# Mutations in an antibody Fv designed against a FeoC domain protein

The target was a transcriptional regulator HTH-type FeoC domain-containing protein from Legionellaceae.

Target sequence (possibly a single domain): MLLALRDFIQRHQVVSTEQLGREFRIALDALEPILAIWINKGSIRQAQDKKGCGTTCRSCRPQRIVYYEWCGE

Starting Fv, numbered sequentially along each chain: VH: EVQLVESGGGLIQPGGSLRLSCAASGLTVSYYPMSWVRQAPGKGLEWVSVLFNDGNAYYAGSVKGRFTISRDNSKNTLYLQMNSLRAEDTAVYYCARRMSISKLDVWGQGTTVTVSS VL: DIQMTQSPSSLSASVGDRVTITCRASQSIKKYLNWYQQKPGKAPKLLIYAASKLQSGVPSRFSGSGSGTDFTLTISSLQPEDFATYYCQQGYFISDYTFGPGTKVDIK

The predicted pose of the binder on its target:
């Protein structure tokens, strides 16, 4: 799972949480600890959305799609 | 060799519609985010739209509601449907592959759209 | 929205000169800045990504530096083929790829 997730993101460069859930047939909350390993290593980042879906935008509370990007070599 | 070839540009009156095509070879358009960038005569580069590989699309504010990005995976082709065209939409339109951190590593040669009465 | 500025807007230089172009973002974009070269009538070409990483096939006389809000593209020894317009572009957001206004490098 750990290497397969990395390789999938490396191959596609940018992936959404919806795309990851389909590919690996696993819930997002089970994927998050694995993504965190690669984020802490600097190989992947959570992509930023211009609309500021973190804390302040009212429309950002609904189910927004989160993207992860390959940052490795 | 990775190539992108745009087509469908031309002269159109304000309020008209055009569809631009971007045929890809050496890459699969559904595997990468794909983008349109335009350049008005004598001006800089302006991002227009991106289609992510999951099918979600984003648009610049100046074109939102008028332009639609799409793809046909069986033809390996990206499209930009442009409706309600205005004079300020006059530009060379490039398609590009969007890689990580929004780097655009492959560009087509562009197709020219002129909106003039 | 992130505003991108470039300085100078244009410059004239001779073959062999060291050329420095600056780009400034209105807020921190960390290292997520890309540089492009464009010749008249041609599509842009990616030169530098992630502020300092050289794209494959780009000559080593091109280099980039900076992080946060201030970034620099340097051409260590200008060649005849380097007369072009150079654009910076923020890559911080997943969309809205804001470009700088460009810096034109002309023959002196």
């Amino acid at each position: 799972m750990l290497l397969a997730l990395r390789d999938f993101i490396q191959r596609h460069q940018v992936v959404s949480t919806e795309q990851l859930g389909r590919e690996f047939r696993i819930a997002l909350d089970a994927l998050e600890p694995i993504l965190a390993i690669w984020i802490n290593k600097g190989s992947i980042r959570q992509a930023q959305d211009k609309k500021g879906c973190g804390t302040t935008c009212r429309s950002c509370r609904p189910q927004r799609i989160v993207y992860y990007e390959w940052c490795g070599e | 060799e990775v190539q992108l070839v745009e087509s469908g540009g031309g002269l159109i009156q304000p309020g008209g519609s055009l569809r631009l095509s971007c045929a890809a070879s050496g890459l699969t358009v559904s595997y990468y985010p794909m983008s349109w960038v335009r350049q008005a005569p004598g001006k800089g580069l302006e991002w227009v739209s991106v289609l992510f590989n999951d099918g979600n699309a984003y648009y610049a504010g100046s074109v939102k509601g008028r332009f639609t990005i799409s793809r046909d995976n069986s033809k390996n082709t990206l499209y930009l449907q442009m409706n309600s065209l205005r004079a300020e939409d006059t530009a060379v339109y490039y398609c590009a592959r969007r890689m990580s951190i929004s780097k655009l590593d492959v560009w087509g040669q562009g197709t020219t759209v002129t909106v003039s009465s | 929205d992130i505003q991108m500025t470039q300085s100078p807007s244009s410059l004239s230089a001779s073959v062999g000169d060291r050329v420095t172009i600056t780009c400034r973002a209105s807020q921190s974009i960390k290292k997520y800045l890309n540089w492009y070269q464009q010749k008249p009538g041609k599509a842009p070409k990616l030169l530098i990504y992630a502020a300092s990483k050289l794209q494959s096939g780009v000559p080593s006389r091109f280099s980039g530096s900076g992080s946060g809000t201030d970034f620099t593209l340097t051409i260590s020894s200008l060649q005849p083929e380097d007369f072009a317009t150079y654009y910076c572009q923020q890559g911080y957001f997943i969309s809205d790829y804001t470009f700088g206004p460009g810096t034109k490098v002309d023959i002196k």

None of these antibodies was made or assayed; all structures and effects on binding are computed predictions.

1. H:S102R, in CDR-H3, was expected to give a weaker binder than the starting design, which remained the parent. (H: and L: mark heavy- and light-chain residues; unprefixed residues are the target's.) The serine had only grazed E69. The arginine formed a salt bridge with it but lay near the like-charged R45, and H:R98 lost its own bridge to E69. Contacts from H:F52 to V14 and H:D54 to S16 also disappeared. The new charge probably displaced more than it added.

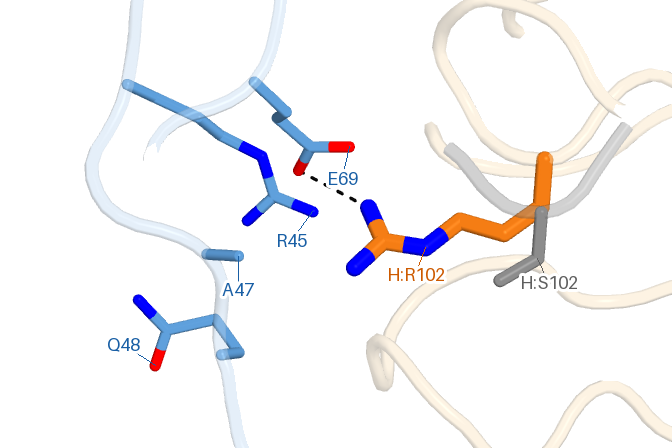
H:S102R near R45, A47, Q48 and E69, with the old side chain in gray, the new one in orange and target residues in blue. Here and below, any dashes link polar atoms that lie close in one sampled model; a bond that most other predictions lack is treated as absent in the text.

2. H:N53G, in CDR-H2, left predicted binding about the same and was not kept. The asparagine had brushed H12, V14 and Q19, and glycine brushed only Q19. Such marginal contacts apparently contributed little.

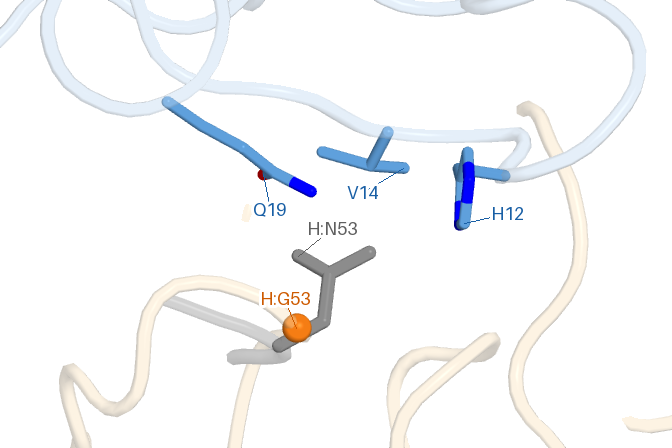
H:N53G with H12, V14 and Q19.

3. H:S100G, in CDR-H3, made the antibody more likely to bind, by the model, and this variant became the parent. The serine had hydrogen-bonded to Q13 and the W70 backbone while resting against W70. Glycine made just a backbone hydrogen bond to Q13. Elsewhere, H:N53 bonded to the H12 backbone, H:I101 reached C71, and H:D54 met Q19 while losing its bond to S16. Glycine's small size and backbone freedom may have let the loops settle better.

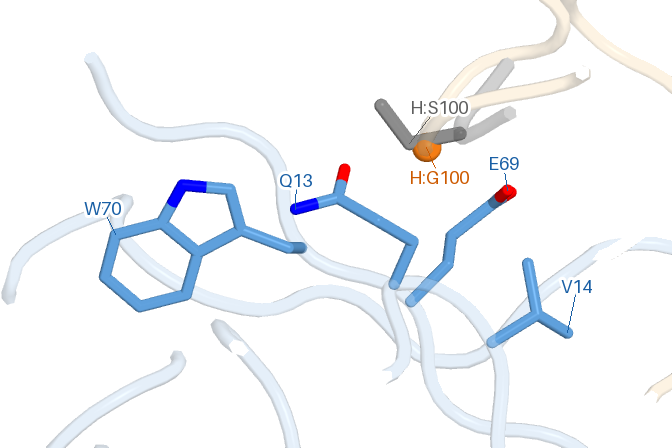
H:S100G with Q13, V14, E69 and W70.

4. H:N53G, tried on the new parent, made no appreciable difference to predicted binding and was set aside. This time the asparagine had hydrogen bonds to the backbone of H12 and V14, which gave way to a faint contact with Q19. Even these bonds seemed dispensable, perhaps because water can satisfy the same polar groups.

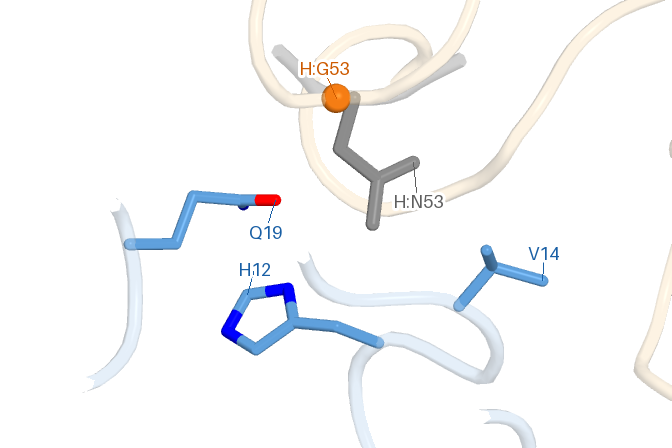
H:N53G alongside H12, V14 and Q19.

5. With H:Y31D, in CDR-H1, the variant was about as likely to bind as the parent, by the model, so the parent stayed. Tyrosine had lain against H12 and bonded to it through the backbone, whereas aspartate scarcely reached it. H:N53 lost its bond to V14, and L:F93 gained contact with D49. The aromatic ring did not appear essential.

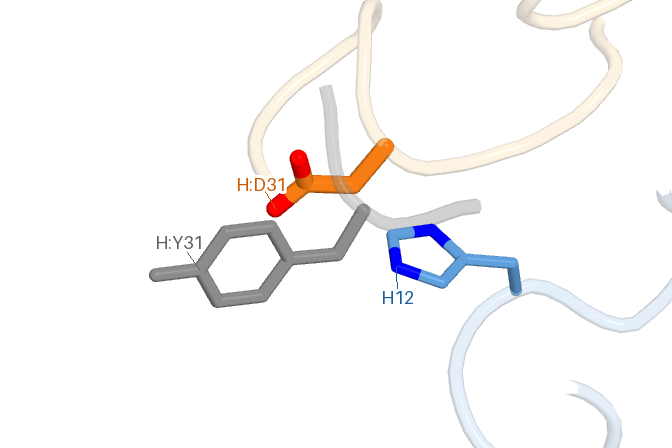
H:Y31D beside H12.

6. L:G91I, in CDR-L3, was expected to be a far weaker binder and was discarded. The position kept its backbone hydrogen bond to R45. H:Y31 lost its bond to H12 and L:I94 its contact with D49, but H:I101 and H:S102 gained bonds to W70 and E69, respectively. These exchanges did not explain so large a drop. A bulky, branched side chain may have crowded the antibody's own loops.

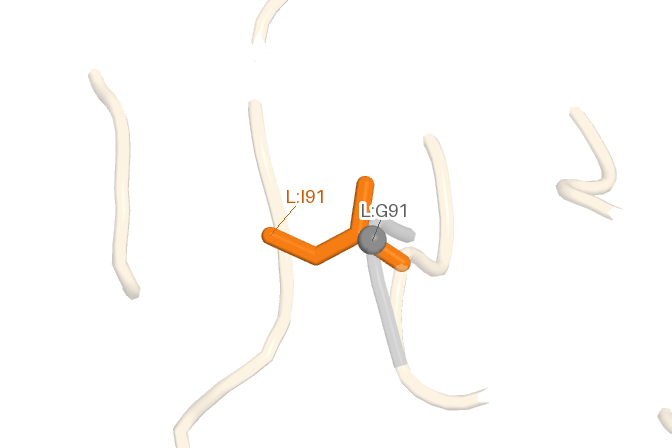
L:G91I, with no target residue near enough to be drawn.

7. H:G100M lowered the modelled likelihood of binding, and glycine stayed. Methionine preserved the backbone bond to Q13 and added packing against W70 and C71. However, H:I101 lost C71 and H:D54 lost Q19, while L:F93 picked up D49. A side chain here could touch more of the target yet apparently disturb the fit of the loop.

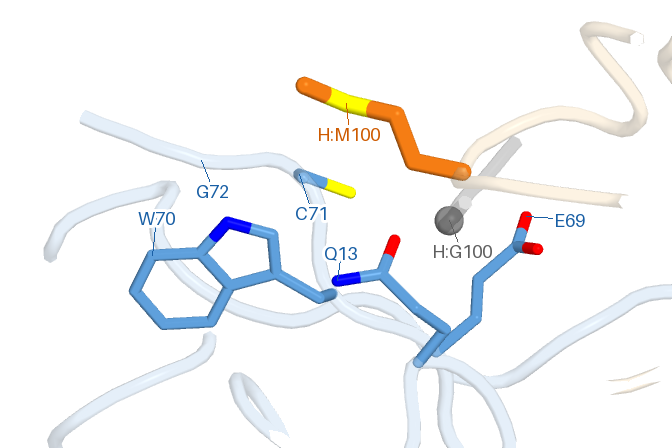
H:G100M with Q13, E69, W70 and C71.

8. H:G100T produced a variant far less likely to bind, by the model, and it was dropped. Threonine retained the backbone bond to Q13 and added a hydrogen bond to the W70 backbone. H:I101 lost C71, and the like-charge pairing of H:K64 with K51 disappeared. The contacts alone did not account for the penalty. Threonine branches right next to the backbone, which may be especially awkward in a loop that prefers glycine.

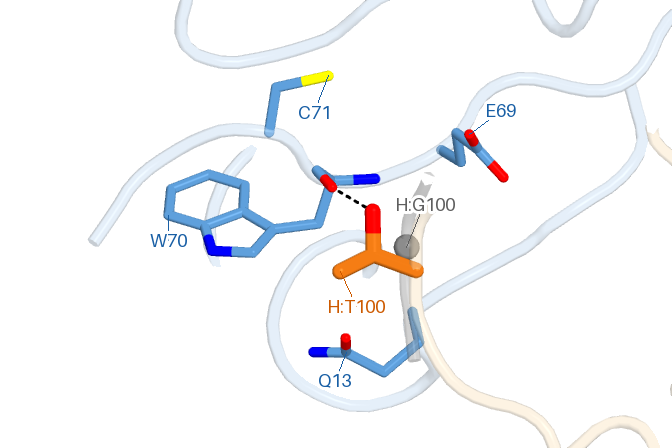
H:G100T with Q13, E69, W70 and C71.

9. A weaker binder was expected from H:D54N, in CDR-H2, so the parent was unchanged. Aspartate had sat against Q19 and Y67 and hydrogen-bonded to Y67. Asparagine only skimmed these residues, S16 and E18. H:N53 also lost both bonds to the target backbone, and H:Y31 its packing with H12. Although removing a negative charge near E18 might look helpful, the carboxylate was probably the better partner for the Y67 hydroxyl.

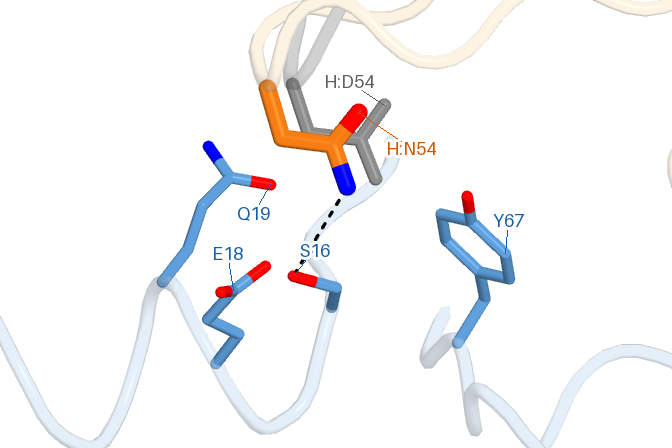
H:D54N with S16, E18, Q19 and Y67.

10. H:P33A, in CDR-H1, was expected to be a stronger binder and became the parent, carrying H:S100G with it. Proline had pressed against V14, which alanine hardly touched. The bond from H:N53 to H12 and the contact from H:I101 to C71 were also lost, so the contacts offered no explanation. Removing proline's ring may have relaxed the backbone or left more room for V14.

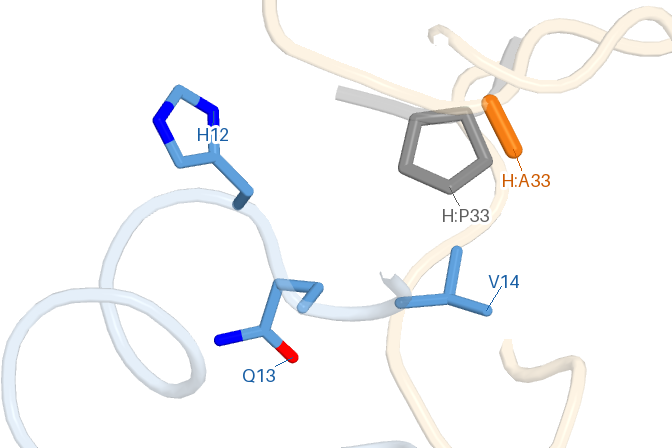
H:P33A with H12, Q13 and V14.

11. Predicted binding held roughly steady with H:I101T, in CDR-H3, which was not adopted. Threonine kept isoleucine's backbone hydrogen bond to E69 and added contact with C71. A backbone bond needs no particular side chain, which may explain why a smaller, polar residue served as well.

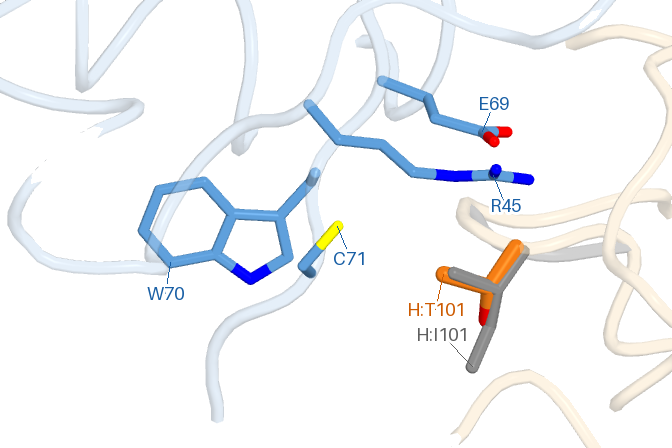
H:I101T with R45, E69, W70 and C71.

12. H:Y31D, now on the parent containing H:A33, was expected to be neither a stronger nor a weaker binder, and tyrosine stayed. Here aspartate preserved both the backbone bond and the packing with H12, though H:N53 lost its bond to V14. The position had thus tolerated a small acidic residue in both backgrounds.

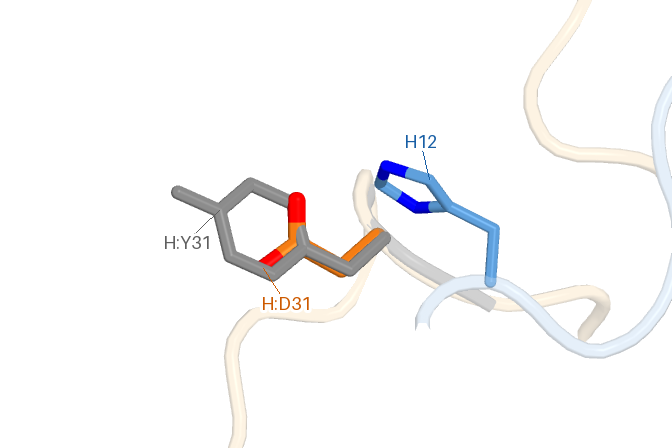
H:Y31D next to H12.

13. H:I101L was about as likely to bind as the parent, by the model, and was not retained. Leucine maintained the backbone bond to E69 and reached C71, while H:R98 gained contact with V14. As with threonine, touching C71 brought no evident benefit.

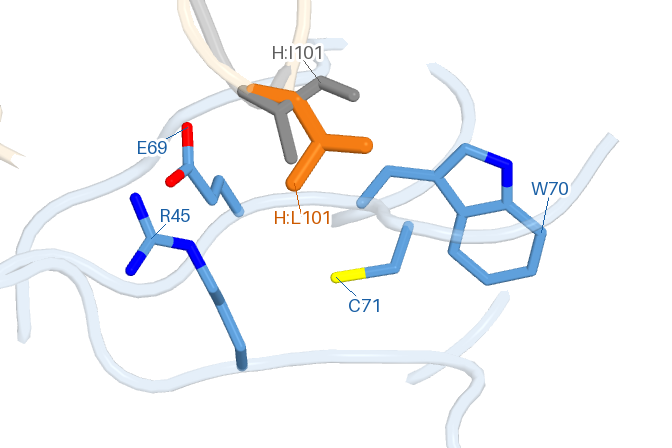
H:I101L with R45, E69, W70 and C71.

14. L:Y32F, in CDR-L1, had little effect on predicted binding, leaving the parent in place. Phenylalanine lay against R45 as tyrosine had, although L:G91 lost its backbone bond to that arginine. Either aromatic ring can pair with an arginine side chain, so the hydroxyl seemed unnecessary.

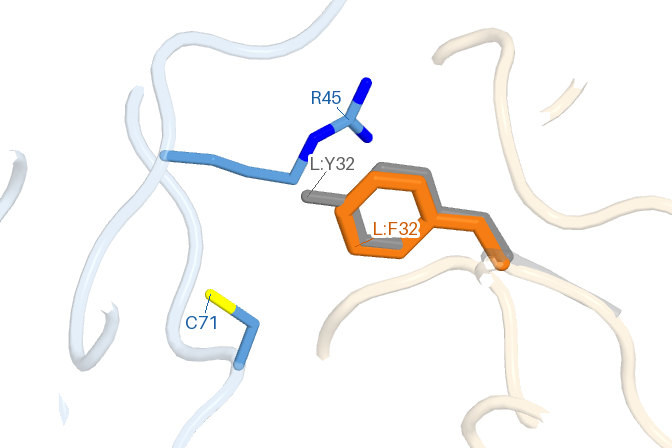
L:Y32F with R45 and C71.

15. H:G100S, restoring the starting residue, was expected to be a weaker binder and was rejected. Serine kept the backbone bond to Q13, added hydrogen bonds to Q13 and the W70 backbone, and nestled against both residues. Meanwhile H:D54 came close to the like-charged E18. Serine, methionine and threonine had all added local contacts and fared worse, suggesting that this position did best without a side chain.

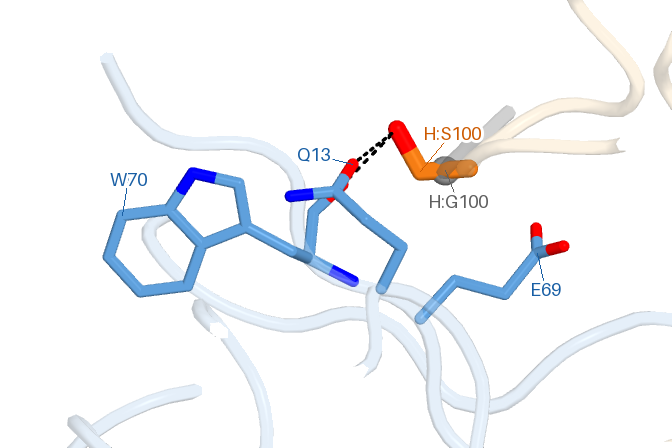
H:G100S with Q13, E69 and W70.

16. For H:S102G, the modelled likelihood of binding was about unchanged, and serine remained. Both residues only grazed E69. Contacts formed from H:R98 to V14, H:I101 to C71 and L:K53 to E73, while H:N53 lost its bond to V14. Given the earlier arginine result, this position seemed to suit a small, uncharged residue.

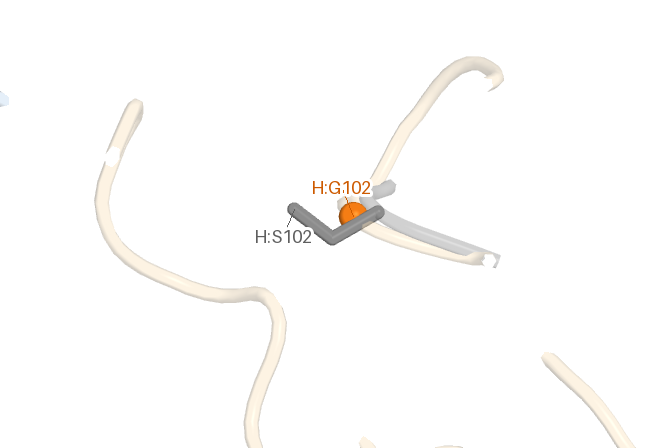
H:S102G, with no target residue close enough to be shown.

17. L:Y92N, in CDR-L3, came out level with the parent in predicted binding and was not carried forward. Tyrosine had made a backbone bond to R45 and rested against Q48, whereas asparagine had only slight contact with either. H:I101 gained packing with R45 and C71, which may have offset the loss.

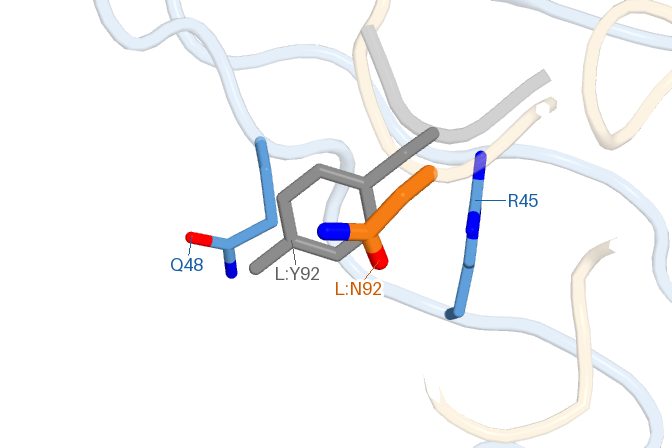
L:Y92N with R45 and Q48.

The best design combined H:S100G and H:P33A. It was expected to be a far stronger binder than the starting design, though its modelled interface carried only moderate confidence.

Final Fv: VH: EVQLVESGGGLIQPGGSLRLSCAASGLTVSYYAMSWVRQAPGKGLEWVSVLFNDGNAYYAGSVKGRFTISRDNSKNTLYLQMNSLRAEDTAVYYCARRMGISKLDVWGQGTTVTVSS VL: DIQMTQSPSSLSASVGDRVTITCRASQSIKKYLNWYQQKPGKAPKLLIYAASKLQSGVPSRFSGSGSGTDFTLTISSLQPEDFATYYCQQGYFISDYTFGPGTKVDIK

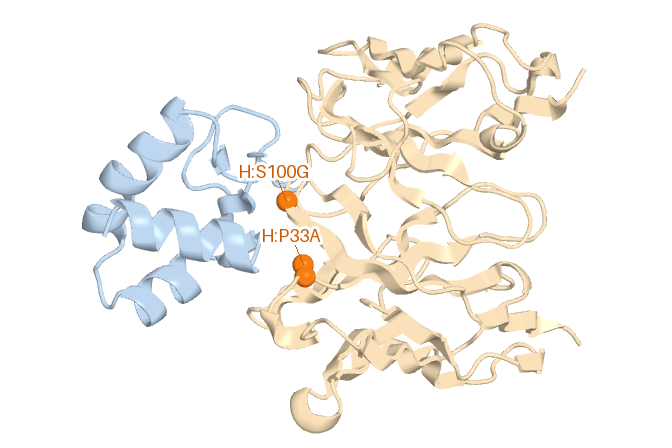
The final complex, with the target in pale blue, the binder in pale orange and side chains that differ from the start as orange spheres.

Against this target, the predictions favored small residues in the loops facing Q13 and V14: glycine at H:100, bonding to Q13 through its backbone, and alanine rather than proline at H:33. They also favored aspartate at H:54 for Y67, glycine at L:91, and an aromatic ring, tyrosine or phenylalanine, at L:32 against R45.

Other contacts carried the modelled interface but were never mutated, so their side-chain requirements remained untested. H:F52 covered V14 and Y67, H:N56 bonded to Y67, H:M99 lay against Q13, and H:R98 paired with E69. L:F93 and L:I94 together covered the A47–K50 loop, with L:D1 and L:D96 forming salt bridges to K50.

H:31, H:53, H:101 and L:92 tolerated the substitutions tried. The predictions argued against arginine at H:102, asparagine at H:54, isoleucine at L:91, and every side chain tried at H:100, threonine most of all, even where these added contacts.